# Side-chain replacements in a minibinder against TraD

The target was conjugal transfer protein TraD from Agrobacterium fabrum: MAKSMTSNARKKDTREKIELGGLIVKAGLRYEKRALLLGLLVDGGRRLKGDEEERSRLTAIGAEAFGHDDE

The starting binder was an 80-residue minibinder: MLKKIVKKAKKLAREMRAAGMDEITVDILKDIADHVEDDPKDALEDLEEAFALNPPEGPKTIKIAARFSRLIRRAYRLSS

Predicted structure:
């Protein structure tokens, strides 16, 4: 955050926050502390290294969550 | 002119946090307010997507969100 950013870089950063925030909302974690959110992502990321089966499993869970928004 | 809109928009984002909205949504609104002077059209587009994916919850925050939206639209009209 201390780094200066160009106008286009700021716009991309804002759009990324909107999209990632939307994922947190869909996951039902909107009001959780940021430390817990980061912990979930760090732990999950560690499990994905070299594990295509885990990656496929989580992708399927995410795809199902996206499908429920149509309801 | 636009600086006053930015200040008011940031105050509304703080009020939304005080009303119980999550810090991620509040941070997004502060970012939108920060770039409204530079590109009001892009700020308005970002705002619409922000509320689509991160909708305000509760009657107090919905009213604050409506006020925030009016400020961003005003900035866009002044720049058109």
């Amino acid at each position: 955050m201390a780094k200066s950013m160009t106008s286009n870089a700021r716009k991309k950063d804002t759009r990324e926050k909107i999209e990632l925030g939307g994922l947190i909302v869909k996951a039902g974690l909107r009001y959780e502390k940021r430390a817990l959110l980061l912990g979930l992502l760090v732990d999950g990321g560690r499990r994905l290294k070299g594990d295509e089966e885990e990656r496929s499993r989580l992708t399927a869970i995410g795809a199902e969550a996206f499908g429920h928004d149509d309801e | 002119m636009l600086k006053k809109i930015v200040k008011k928009a940031k105050k509304l984002a703080r009020e939304m946090r005080a009303a119980g909205m999550d810090e991620i949504t509040v941070d997004i609104l502060k970012d939108i307010a920060d770039h409204v002077e530079d590109d009001p059209k892009d700020a308005l587009e970002d705002l619409e997507e922000a509320f689509a994916l991160n909708p305000p919850e509760g009657p107090k925050t919905i009213k604050i969100a409506a006020r925030f939206s009016r400020l961003i639209r005003r900035a866009y009209r002044l720049s058109s």

All structures and binding outcomes described here were predicted by computation, and none came from an assay.

The site on the target was mostly helical. At one end lay the polar S7 and T14 among the positively charged R10, K11, R15 and K17. The middle offered the hydrophobic I18, I24 and V25, along with G21 and G22, whose lack of side chains left the backbone accessible, and the acidic E19. The far end held R30 and Y31 in a loop, followed by the helical R34 and L37.

The starting binder met this surface with its second and third helices and the adjoining loops. Its many acidic side chains paired with the target's lysines and arginines, while binder residues including I28, A50 and L53 gathered around target I18. Each round altered the incumbent, meaning the best design so far, and was judged against it.

Round 1. The variant with H to K at position 35 showed a large loss in predicted affinity. In the binder's second helix, H35 had rested against target T14, whereas the lysine lay against target R10. Nearby, binder D39 lost its salt bridge to target K11, although binder D38 and D42 gained bridges of their own. A long, positive side chain was probably a poor match for a patch already rich in positive charge. The starting design remained the incumbent.

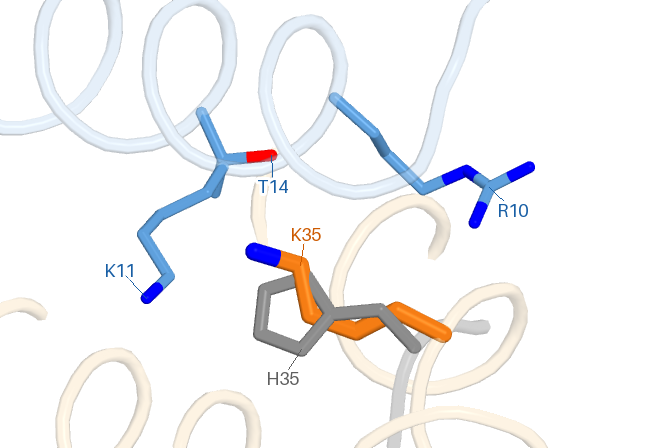
H to K at binder position 35, with the old side chain in gray, the new one in orange and target R10, K11 and T14 in blue. Dashes in these pictures mark polar contacts in a single prediction; the text counts only contacts that most of the models share.

Round 2. When N to M at position 54 was assessed, the binder was predicted to outperform the incumbent. N54, in the loop after the third helix, had touched target G21 and formed hydrogen bonds to the backbone of target I18 and G22. Methionine gave up those bonds and settled against target I18, G21 and V25, keeping the main-chain hydrogen bond to target R30. A flexible, nonpolar side chain apparently suited this shallow hydrophobic surface better than an amide, which must shed water to make its bonds. M54 was carried forward.

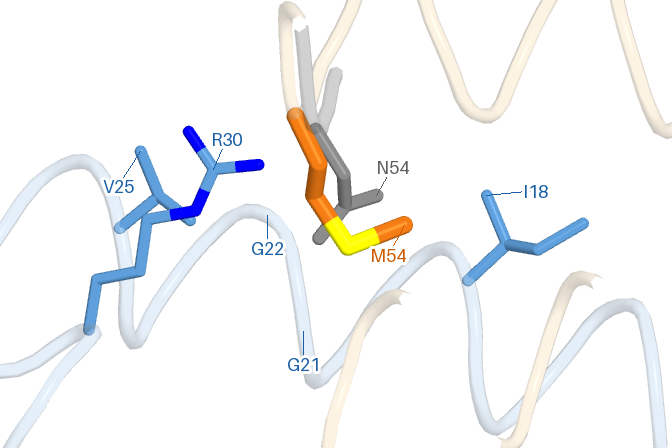
N to M at binder position 54, shown with target I18, G21, G22, V25 and R30.

Round 3. Modelling D to F at position 22 together with E to D at position 57 suggested poorer binding. Both positions were in binder loops. D22 had contacted target R30 and Y31 and formed a salt bridge with R30. Phenylalanine lost the bridge and lay against target G21, I24, V25 and R30, while binder T25 lost its hydrogen bond to that arginine. D57 kept the same kinds of contact as E57. Disrupted polar pairing around target R30 was a plausible cause, but neither replacement was tested alone, and neither was kept.

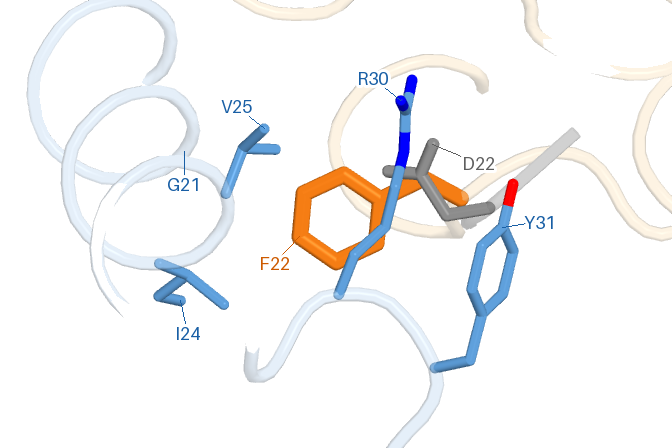
D to F at binder position 22, shown with target G21, I24, V25, R30 and Y31.

Round 4. Replacing M to L at position 54 left predicted binding about as it was. Leucine reproduced methionine's contacts with target I18, G21 and V25, as well as the backbone hydrogen bond to target R30. This suggested that the patch called for a medium-sized hydrophobic side chain, with no special need for sulfur. The incumbent kept M54.

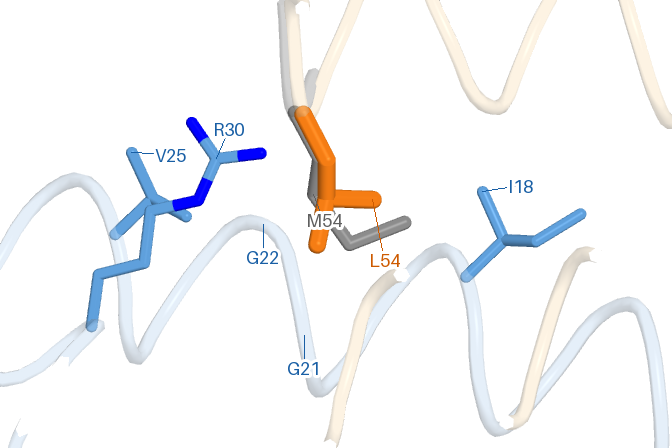
M to L at binder position 54, beside target I18, G21, G22, V25 and R30.

Round 5. The computed effect of R to K at position 17 was neutral for binding. This position lay in the binder's first helix, and neither side chain made lasting contact with the target. A few polar contacts shifted elsewhere, but a replacement that preserved the charge away from the interface had little obvious reason to matter. It was not adopted in this round.

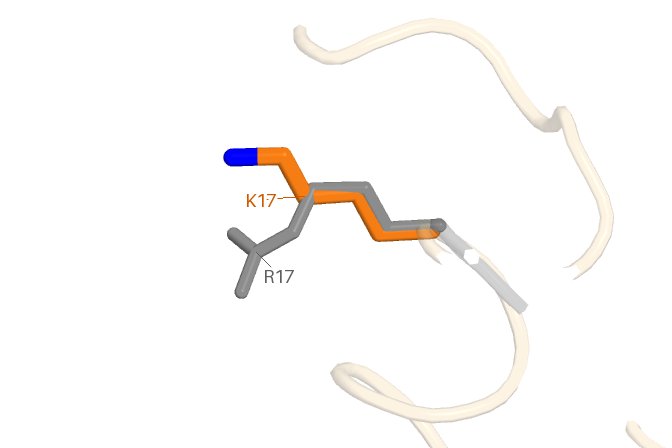
R to K at binder position 17, with no target residue near enough to be drawn.

Round 6. With E to A at position 57, predicted affinity fell sharply. The binder's glutamate had formed a salt bridge with target R30, and had both leaned on and hydrogen-bonded to target Y31. The alanine variant could not be placed reliably on the target, so its contacts were unknown. Since a methyl group can make neither polar interaction, the loop had probably lost an anchor. E57 stayed.

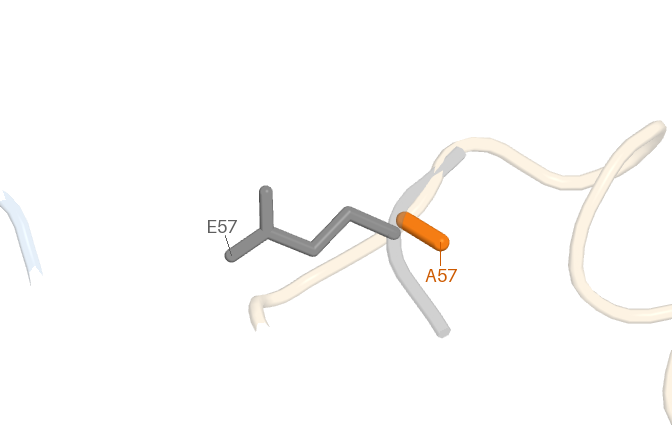
E to A at binder position 57, with the old binder laid onto the new pose and no target residue close enough to appear.

Round 7. On assessment of D to V at position 46, the binder was predicted to do slightly better than the incumbent. D46, in the third helix, had formed a salt bridge with target R15 and touched target I18. Valine instead rested against R15, and binder E49 and M54 lost their contacts with target I18. These changes did not clearly explain the gain, though an exposed salt bridge can be worth little, and arginine's carbon chain offers a surface for nonpolar packing. V46 joined M54 in the incumbent.

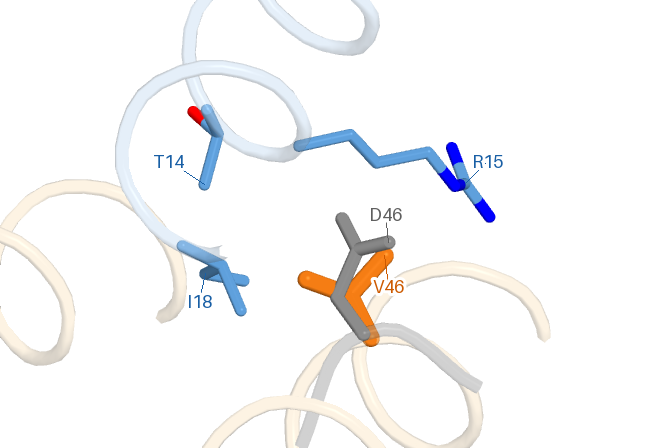
D to V at binder position 46, shown with target T14, R15 and I18.

Round 8. Modelling M to Y at position 54 pointed to far poorer binding. The binder's methionine had been lying against target G21 and V25, but no trustworthy arrangement of the complex emerged with tyrosine. Given that leucine had been tolerated, the likely difficulty was a large, rigid ring where the binder came close to the target's backbone. M54 was retained.

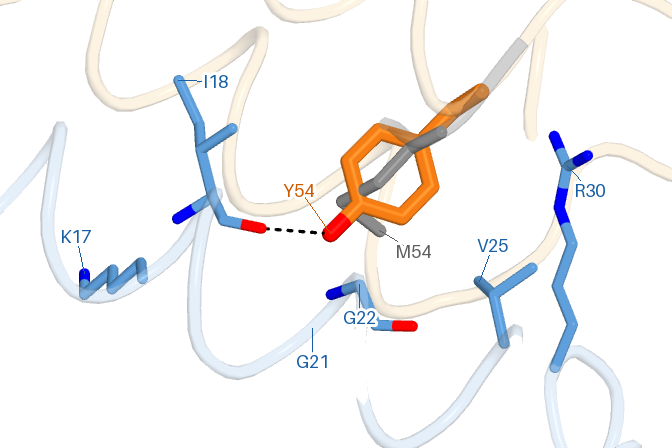
M to Y at binder position 54, shown with target K17, I18, G21, G22, V25 and R30.

Round 9. The replacement E to F at position 49 probably weakened predicted binding. E49, in the binder's third helix, had sat near the similarly charged target E19. Phenylalanine removed that pairing and contacted target I18 and E19, which looked helpful locally. Elsewhere, binder H35 lost its contact with target R10 and its hydrogen bond to target T14. The contacts gave no firm explanation, and the incumbent kept E49.

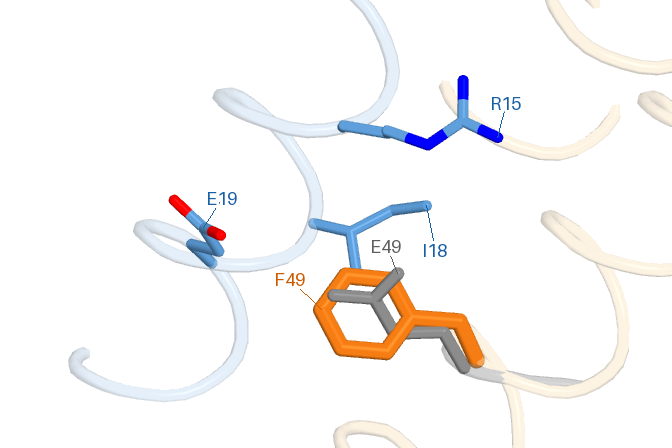
E to F at binder position 49, beside target R15, I18 and E19.

Round 10. For D to W at position 34, the predicted effect on binding was neutral. The aspartate, in the binder's second helix, had only grazed target R10, whereas tryptophan lay against it. Binder D31 and E37 gained salt bridges to target R10 and K3, respectively, but binder H35 and D39 lost contacts. The gains and losses may have cancelled, and the replacement was set aside.

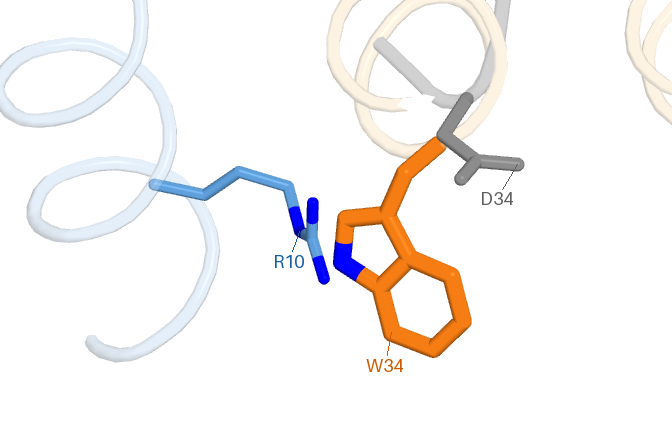
D to W at binder position 34, shown with target R10.

Round 11. The variant carrying I to Q at position 32 suffered a large drop in predicted affinity. Both side chains made only glancing contact with target T14, so direct contacts did not account for it. Isoleucine may have helped seat the second helix against the rest of the binder, a job less suited to polar glutamine. Consistent with that idea, binder I24, I28 and H35 each lost a target contact along that helix. I32 stayed.

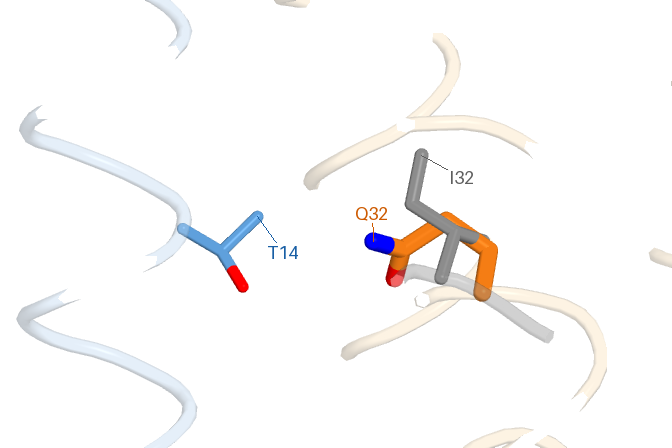
I to Q at binder position 32, shown with target T14.

Round 12. Assessed with P to Q at position 55, the binder was expected to underperform the incumbent. Either residue at this loop position made a backbone hydrogen bond to target R30. With glutamine, however, binder L53 lost contact with target I18 and binder H35 lost its hydrogen bond to target T14, although binder E49 gained a salt bridge to target R15. Proline restricts backbone motion, so it may have held the loop in a shape suited to binding. P55 was kept.

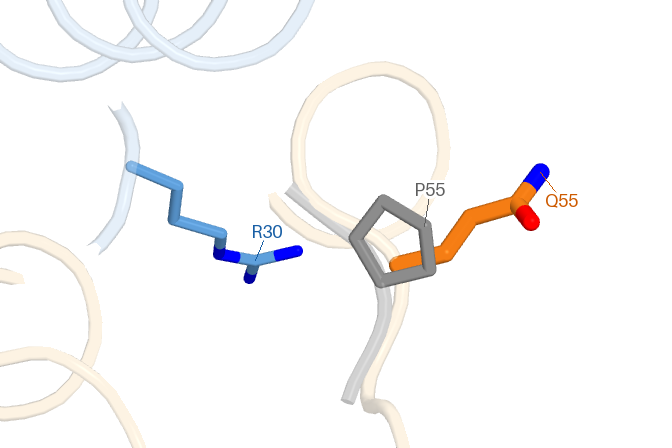
P to Q at binder position 55, beside target R30.

Round 13. Calculations on P to Y at position 55 suggested much poorer binding. The variant had no dependable bound position, leaving the fate of the backbone hydrogen bond to target R30 unknown. As with glutamine, losing proline's constraint may have loosened the binder's loop, and the bulky ring may have added crowding. The incumbent was unchanged.

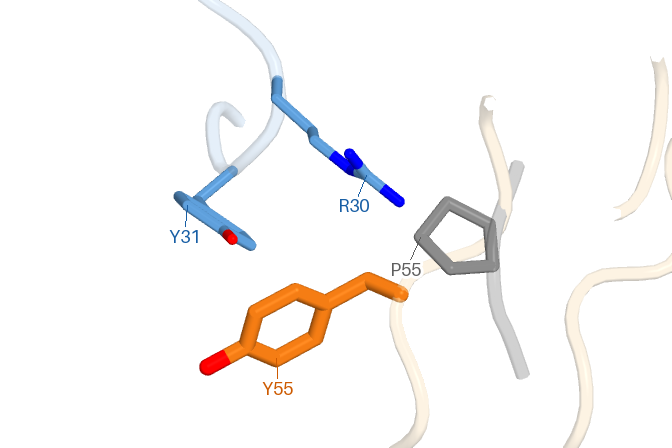
P to Y at binder position 55, with the old binder laid onto the new pose and target R30 and Y31 drawn.

Round 14. Changing V to N at position 46 slightly weakened modelled binding. The binder's valine had rested on target R15, while asparagine touched target I18. Binder E49 gained a salt bridge to target R15, and binder D27 lost one to target K17. With both aspartate and asparagine a little behind valine, the position seemed to have a mild preference for a nonpolar side chain, beyond simply being uncharged. V46 remained.

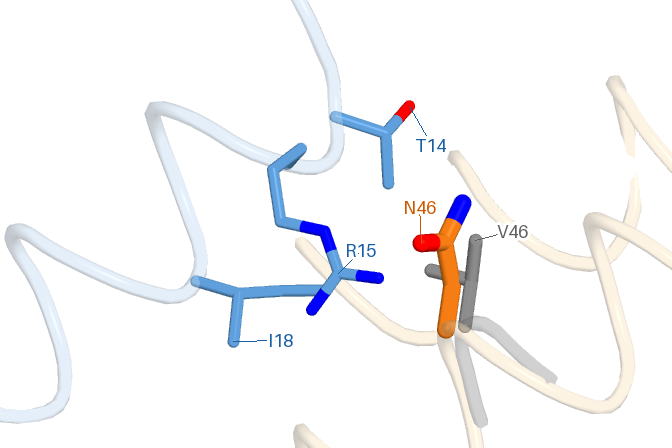
V to N at binder position 46, shown with target T14, R15 and I18.

Round 15. The computed effect of D to Q at position 31 was unfavorable for binding. D31, in the binder's second helix, had formed a salt bridge with target K17 despite lying near the negative target D13. Glutamine hydrogen-bonded to both and touched target T14, but the bridge was gone, as was the one from binder D27 to the same lysine. Charge pairing with target K17 was apparently worth more than the new contacts. D31 was retained.

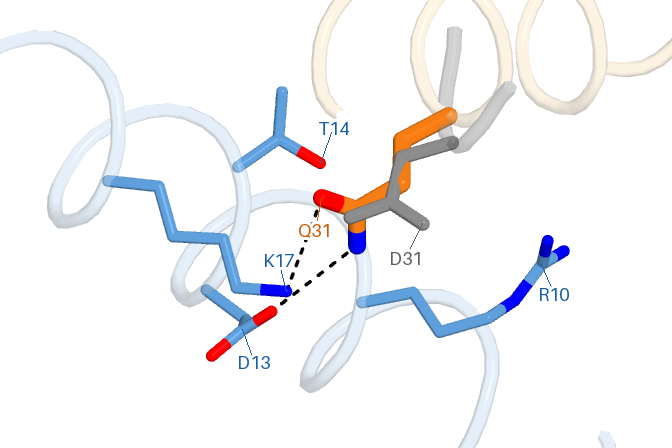
D to Q at binder position 31, shown with target R10, D13, T14 and K17.

Round 16. The variant combining R to K at position 17 with H to G at position 35 gained predicted affinity. Binder position 17 again made no lasting target contact. Binder H35 had lain against target R10 and T14 and hydrogen-bonded to T14, whereas glycine scarcely reached R10. Binder D38 gained a hydrogen bond to target S7 and binder V46 came against target T14, while binder L53 left target I18. Because the replacement at position 17 had been neutral alone on an earlier incumbent, glycine was the likelier source of the gain. Removing the side chain may have let its neighbors fit better, without the positive charge that lysine had brought in round 1. Both replacements were kept.

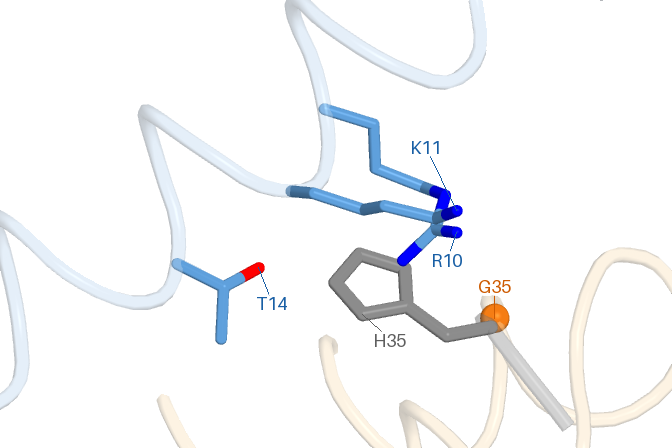
H to G at binder position 35, shown with target R10, K11 and T14.

The best design overall came from round 16 and differed from the start by K17, G35, V46 and M54. It was predicted to bind far better than the starting binder, and its interface was modelled with confidence.

Its sequence was: MLKKIVKKAKKLAREMKAAGMDEITVDILKDIADGVEDDPKDALEVLEEAFALMPPEGPKTIKIAARFSRLIRRAYRLSS

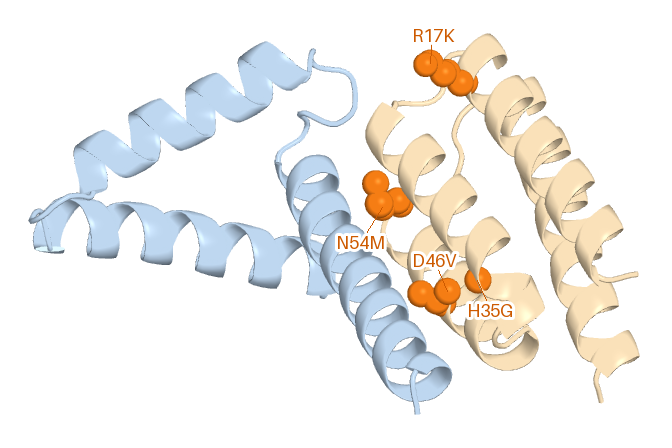
The whole final complex, with the target in pale blue, the binder in pale orange and the side chains that differ from the start as orange spheres.

Taken together, the predictions favored a binder with a hydrophobic center flanked by acidic side chains. Binder I28, V46 and A50 covered target I18, with valine mildly preferred over the polar residues tried at position 46. Binder position 54 did best with methionine or leucine against target G21 and V25. On one flank, binder D31, D38, D39 and D42 paired with target K17, R10, K11 and R15, respectively. On the other, binder D22, T25 and E57 and the backbone at positions 54 and 55 held target R30, while binder E57 also engaged target Y31 and binder E23 paired with target R34.

Within the binder, the predictions also favored keeping I32 and P55, probably for shape, and using glycine at position 35. They argued against lysine at position 35, tyrosine at position 54 or 55, and removal of the acid at position 31 or 57. Aromatic side chains at positions 34 and 49 added local contact but brought no predicted gain in binding.